# Shaping a nanobody against a cyanobacterial response regulator

An arginine stands out on the helix at the center of this binding site, a positive charge among acidic side chains and patches of hydrophobic surface. The target is a cyanobacterial response regulator with CheY-like receiver, AAA-type ATPase and DNA-binding domains, although the sequence used here may cover just one domain. The binder is a 119-residue nanobody. All structures and binding effects below are computed, and none has been tested by experiment.

Target sequence: MPLILIVDDAQFTRRVICKSLQKQGYITREASNGREAIGLLDEEVPDCILLDLLMPEFDGWDVLTFLKENNYQIPVIVITADIQETSRQHCFELGAKAVINKPPKPDELNNALKKILGCTEENAR

Starting nanobody: QVQLVESGGGLVQAGGSLRLSCAASGSTFNINLMGWYRQAPGKQRELVATILRRGFTYYADSVKGRFTISRDNAKNTVYLQMNSLKPEDTAVYYCRHEKISYGDSYDYWGQGTQVTVSS

Structure prediction before any mutation:
């Protein structure tokens, strides 16, 4: 069973995503901020991270930077309300595999996860 | 009850070095994150560096290449080696220990140690 870490400071958003993924057979873990997310990576490495960019203190950009600088091989899907093209391109430069608008449509999220977890050589825009 | 005690602060000339340490007492097993924050007068407290139990690190851009964080898990102690110090590094430095796990999270702060960098 693939393990998905959901990182978002909004409790409602995390619950909706977790419920949808659990119905599809994923194991889910939650983090409400970036510091919690990197701490949990020390305990258990997920198969994929769903990452919000806009969080207080240690944000999603900090998490992406941390993963890149420490050479983590964990695919990241960014889920964010702010999808300007420059921000999208910067996510890919920091190693994100996909960028999805909030709220993520279940089909869109599921398709991205299947693509990412099925092939490590493919890149998402 | 966990207490964090910082030491190693003081007055130093620009370009100099200091080494901060922060030791924990009490029950401190399974600390995931150790780190250093600083607060200059009139400013918000900011993250300086953090280190995971397995040694992975993160640094603020303002200190990259000059500061090095390390930890000794056996002593529950975190260190900050500060080289090439600038007057802008003048602040009270606080250590932070976090235990993050499913169902339980603990967040411990030290009382702070003053670092003053003169030109």

Numbering runs sequentially along each chain and follows no antibody scheme. The central arginine is the target's R35. In the starting model, the nanobody's CDR1 and CDR3 loops meet the helix that carries it, while CDR2 stretches from the target's D42 across to F66 and N70. Each round makes substitutions in the parent sequence, the best design up to that point, and is judged against it.

## Round 1: S105T

If you tried S105T in the binder, what outcome for binding would you anticipate?

Essentially no change is predicted. This CDR3 position makes no lasting contact with the target as either serine or threonine, so the added methyl group has little to act on. Elsewhere, the binder's N32 comes to rest against the target's D42, with no evident benefit. The parent sequence stays.

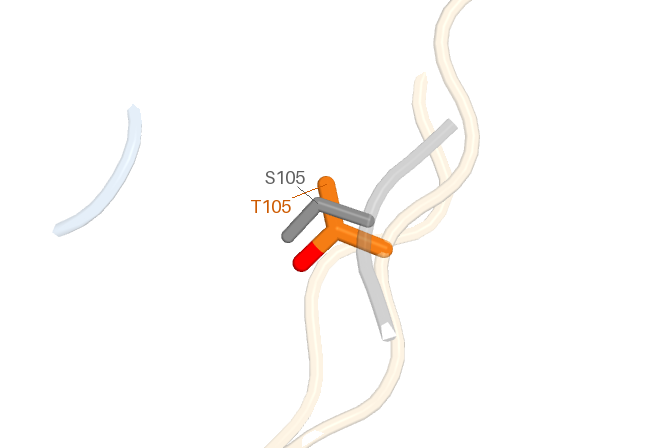
S105T is shown with no target residue near enough to draw; in the close-ups, the old side chain is gray, the new one orange and target residues blue. Each close-up shows one of several predicted models, with close polar atoms joined by dashes; some don't hold up in repeat predictions, and the text doesn't count them.

## Round 2: R54I

Is R54I predicted to be a gain-of-affinity substitution?

No, it sharply reduces predicted affinity, and it is dropped. R54 in CDR2 only grazes the target's D42, yet with isoleucine the complex can no longer be modeled reliably. So light a contact does not explain the loss. One possibility is that isoleucine, which branches right beside the backbone, disturbs the shape of the loop.

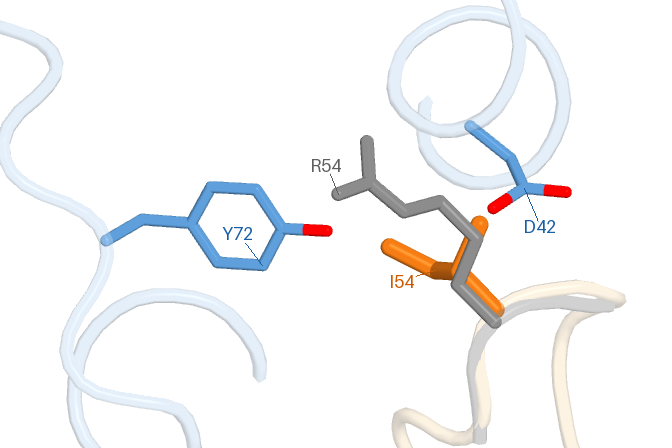
R54I, laid onto the earlier design's pose, is shown with the target's D42 and Y72.

## Round 3: L33N and F56L

If the binder carried L33N and F56L, would its modeled binding get stronger?

No, it would weaken instead, so neither is kept. In the parent sequence, L33 of CDR1 lies against the target's R35, I38 and G39, and F56 of CDR2 against F66, N70 and Y72. The variant has no dependable placement on the target. Making one hydrophobic contact polar and shrinking another could each be costly, but this pair cannot separate their effects.

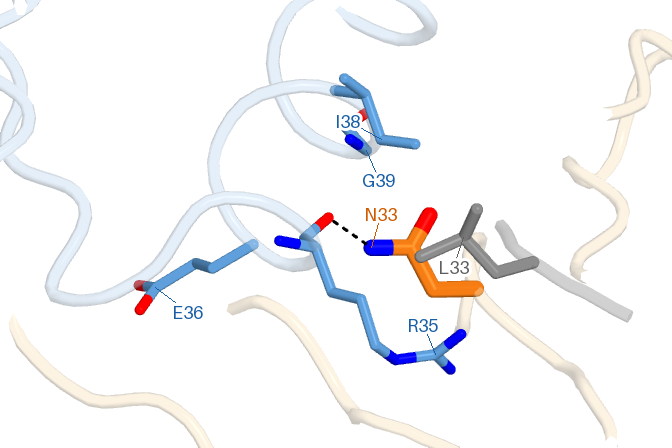
L33N is shown with the target's R35, E36, I38 and G39.

## Round 4: L52T and D104S

What would you expect for binding if you tried L52T together with D104S?

An improvement is predicted, and both enter the parent sequence. L52 in CDR2 leans on the target's I38, D42 and F66. Threonine gives up I38, still touches F66 and forms a hydrogen bond to D42, which suits a spot where nonpolar surface meets a carboxylate. The binder's N32 also gains contact with the target's G39.

Position 104 in CDR3 has no steady contact before or after, although removing a negative charge could help near an acidic surface. Neither substitution can be credited alone.

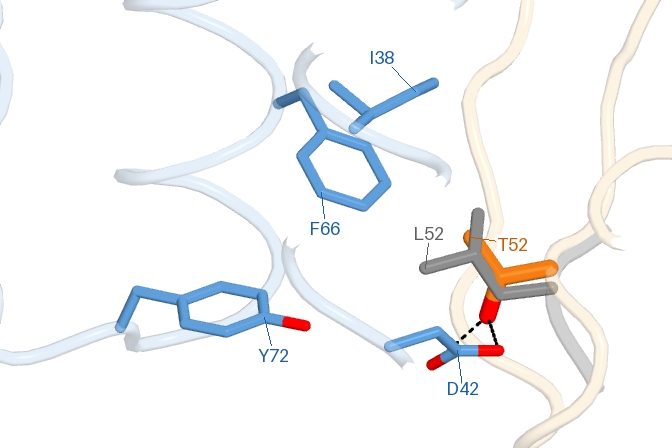
L52T is shown with the target's I38, D42, F66 and Y72.

## Round 5: R96S

Does R96S count as a gain-of-affinity substitution in the models?

No, predicted affinity falls steeply, and the parent sequence stands. R96 in CDR3 sits close to the target's R35, so removing it might seem to relieve repulsion. With serine, however, no trustworthy arrangement of the complex emerges. The contacts do not account for this; perhaps a longer side chain is needed to fill the space or support the loop.

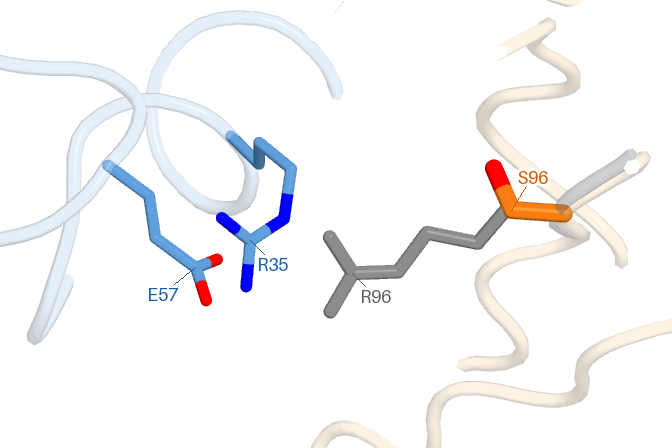
R96S, laid onto the earlier design's pose, is shown with the target's R35 and E57.

## Round 6: L33A

With L33A, would the binder be expected to hold the target more strongly?

No, it is predicted to bind far more weakly, and leucine stays. L33 covers the target's R35, I38 and G39, whereas the alanine variant cannot be placed with confidence. Glycine leaves an open patch on a helix, and leucine probably fills it in a way that a lone methyl group cannot.

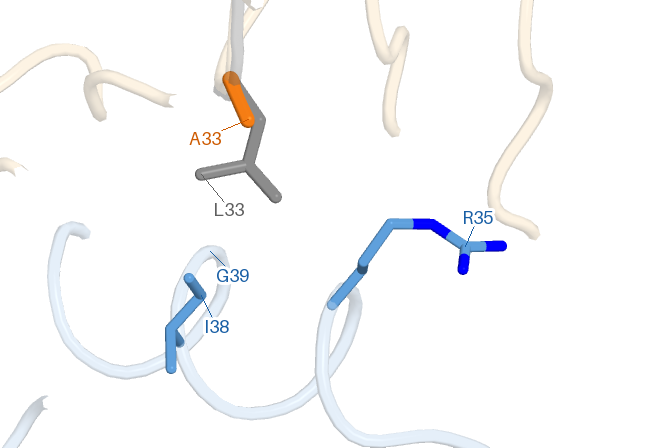
L33A, laid onto the earlier design's pose, is shown with the target's R35, I38 and G39.

## Round 7: I100V

If you tried I100V, what outcome for binding would you anticipate?

A predicted improvement, which is carried forward. At this CDR3 position, both isoleucine and valine rest against the target's E36 and L40, while the binder's N32 loses its contact with G39. These contacts offer no clear reason for the gain. Valine may simply provide the same hydrophobic contact with less crowding.

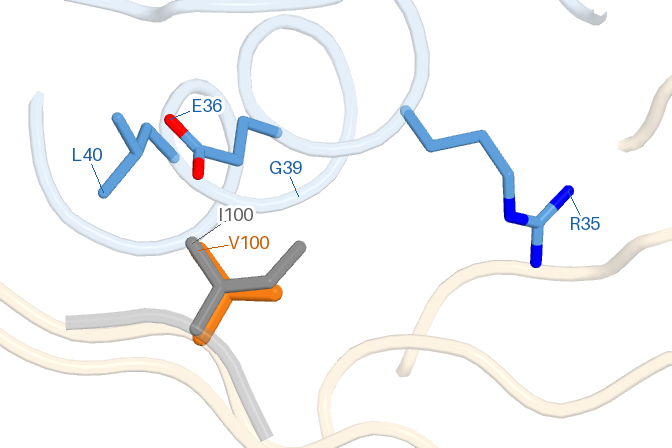
I100V is shown with the target's R35, E36, G39 and L40.

## Round 8: T50D and R53F

Do T50D and R53F together give a predicted gain in affinity?

No, they greatly reduce it in the model, and both are discarded. In CDR2, T50 only brushes the target's R35 and I38, and aspartate adds a salt bridge to R35. Phenylalanine at 53 keeps the backbone hydrogen bond to the target's D42 but loses arginine's salt bridge to E43. The binder's Y58 also slips away from the target's T65.

The cost may come from removing a positive charge beside acidic residues, from partly burying an aspartate, or from both. A new salt bridge does not guarantee a better design.

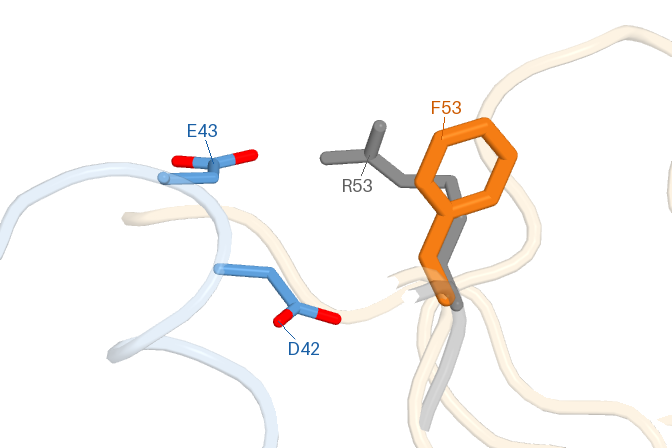
R53F is shown with the target's D42 and E43.

## Round 9: T57S

If the binder carried T57S, would its predicted binding get stronger?

No, it would stay about the same, and threonine is retained. This CDR2 residue hydrogen-bonds to the target's N70 through its backbone. Serine does likewise, which probably explains why the missing methyl group matters so little.

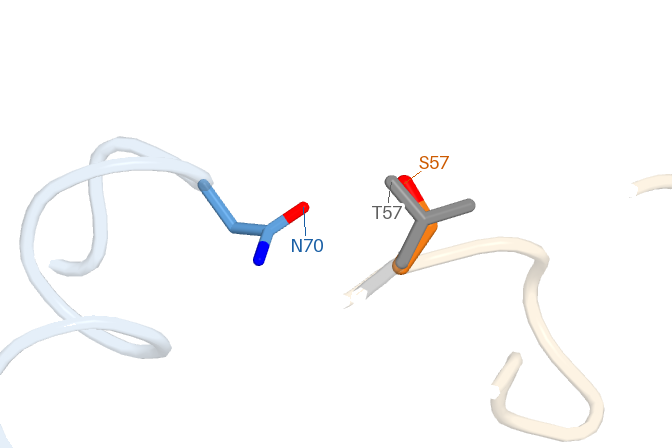
T57S is shown with the target's N70.

## Round 10: R54L

What outcome for binding would you anticipate from R54L?

The models predict an improvement, and L54 joins the parent sequence. By now, R54 lies against the target's D42 and makes a backbone hydrogen bond to it, and leucine preserves both interactions. The new contacts appear in CDR3: R96 forms a salt bridge with the target's E57, E98 settles against R35, and S105 against E36.

The benefit may therefore come from a small shift in how the nanobody sits. Leucine branches farther from the backbone than isoleucine and may suit the loop better, although round 2 used a different parent sequence.

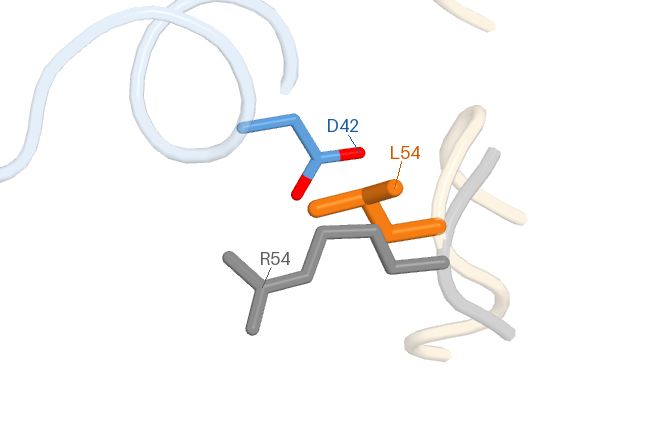
R54L is shown with the target's D42.

## Round 11: L54P and E98Y

Is the pairing of L54P and E98Y predicted to raise affinity?

No, computed affinity drops a long way, so neither is adopted. L54 in CDR2 touches the target's D42 and bonds to it through the backbone, while E98 in CDR3 lies along R35 and forms a salt bridge with it. The variant yields no reliable complex. Proline restricts the backbone and has no amide hydrogen to donate, and tyrosine removes R35's charge partner. Either could be responsible.

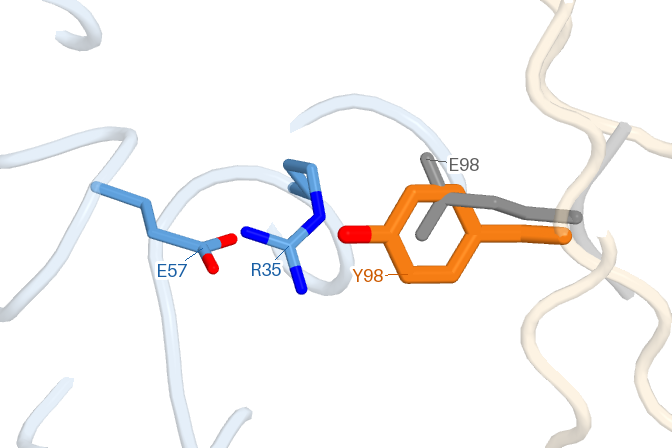
E98Y, laid onto the earlier design's pose, is shown with the target's R35 and E57.

## Round 12: F56L

If the binder carried F56L alone, would modeled binding strengthen?

No, it would weaken greatly, and phenylalanine stays. Leucine reaches the same target residues, F66, N70 and Y72, though the binder's E98 loses its packing against R35. Having the same neighbors need not mean fitting them equally well. A broad, flat ring probably complements this aromatic patch better than leucine does.

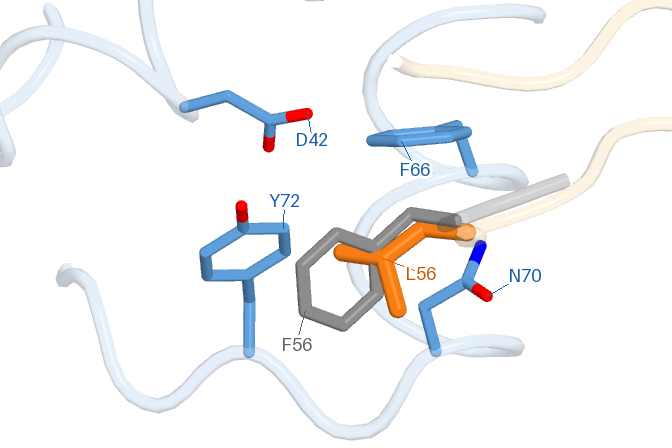
F56L is shown with the target's D42, F66, N70 and Y72.

## Round 13: L33I

If you tried L33I, how would you expect binding to respond?

With a predicted decline, leaving the parent sequence unchanged. Isoleucine still meets the target's R35, I38 and G39. The binder's T52 gains contact with I38, but R96 stops resting against R35. Since leucine and isoleucine are the same size, this position appears sensitive to shape as well as bulk.

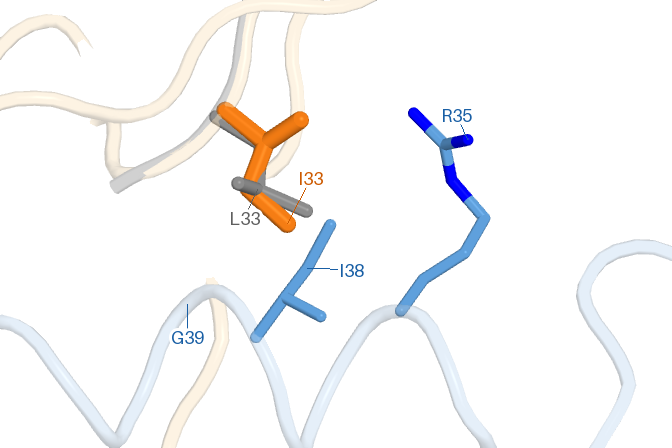
L33I is shown with the target's R35, I38 and G39.

## Round 14: R96E

Is R96E a gain-of-affinity substitution, according to the models?

No, predicted affinity is essentially unchanged, and arginine is kept. R96 lies against the target's R35 despite their like charges and forms a salt bridge with E57. Glutamate trades these for a salt bridge with R35. The binder's T50 gains a hydrogen bond to R35, and its G103 backbone bonds to the target's E36 and to the backbone of E30, while E98 loses packing against R35.

Gains and losses seem to cancel. Taken with R96S, this suggests that side-chain length matters more here than the sign of the charge.

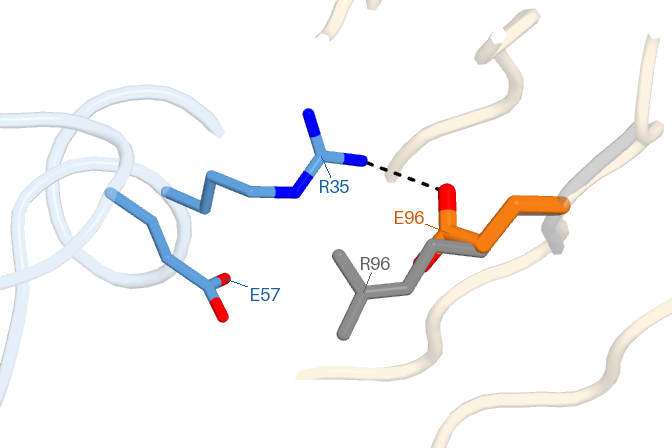
R96E is shown with the target's R35 and E57.

## Round 15: T52N and Y102W

Would a binder carrying T52N and Y102W be predicted to bind more strongly?

No, it would bind much more weakly in the model, and neither is kept. Asparagine at 52 hydrogen-bonds to the target's Y72, giving up threonine's bond to D42 and contact with F66. In CDR3, Y102 touches the target's R29 and L40 and hydrogen-bonds to E44, whereas tryptophan keeps only R29.

The binder's N32 gains hydrogen bonds to D42 and the G39 backbone, and R53 moves against D42, but L54 loses its backbone bond to D42 and S105 its packing against E36. Both substitutions remove plausible anchors, so the blame cannot be assigned to one.

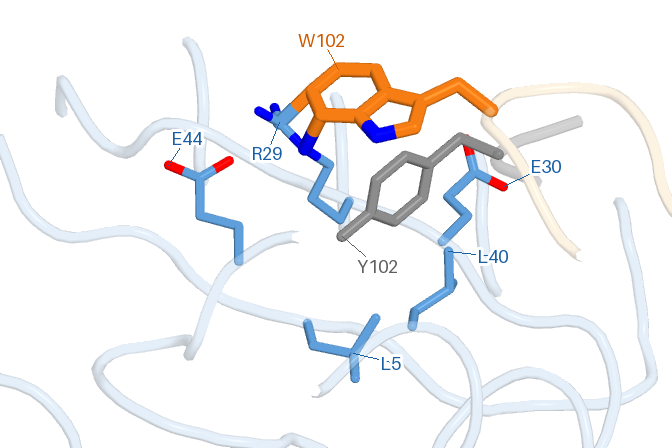
Y102W is shown with the target's L5, R29, E30, L40 and E44.

## The resulting design

The best design comes from round 10 and carries L52T, R54L, I100V and D104S. Its interface is modeled with confidence, and its predicted binding is far better than that of the starting nanobody.

Final sequence: QVQLVESGGGLVQAGGSLRLSCAASGSTFNINLMGWYRQAPGKQRELVATITRLGFTYYADSVKGRFTISRDNAKNTVYLQMNSLKPEDTAVYYCRHEKVSYGSSYDYWGQGTQVTVSS

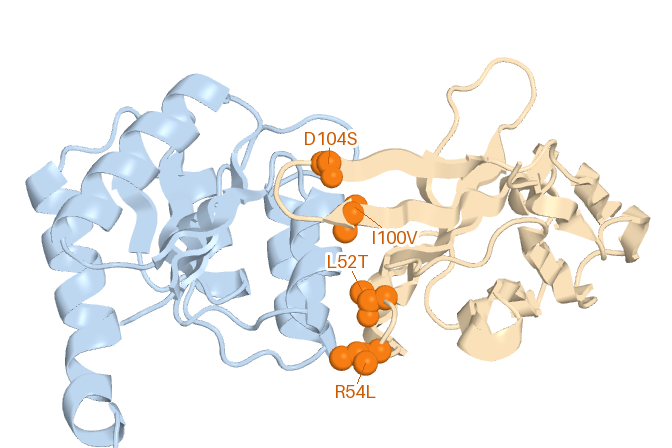
The whole final complex is shown with the target in pale blue, the binder in pale orange and the side chains that differ from the start as orange spheres.

## What this target asks of a binder

The predictions favor closely fitted hydrophobic side chains: leucine at binder position 33 over the target's R35, I38 and G39, phenylalanine at 56 against F66, N70 and Y72, and valine at 100 beside E36, G39 and L40. The binder's L47 and Y58 also cover the target's F58, and its K64 pairs with E69, though these are never varied.

Around the target's D42 and E43, the favored design has threonine at 52, arginine at 53 and leucine at 54, the last two bonding to D42 through the backbone. It meets R35 with glutamate at 98 and a long charged residue at 96, and reaches E44 with tyrosine at 102. Support for the choices at 52, 53, 98 and 102 comes only from paired substitutions.

Conservative swaps at 57 and 105 look neutral where tried. The predictions argue against shrinking 33 or 96, against isoleucine at 33 or 54, and against exchanging the ring at 56 for leucine.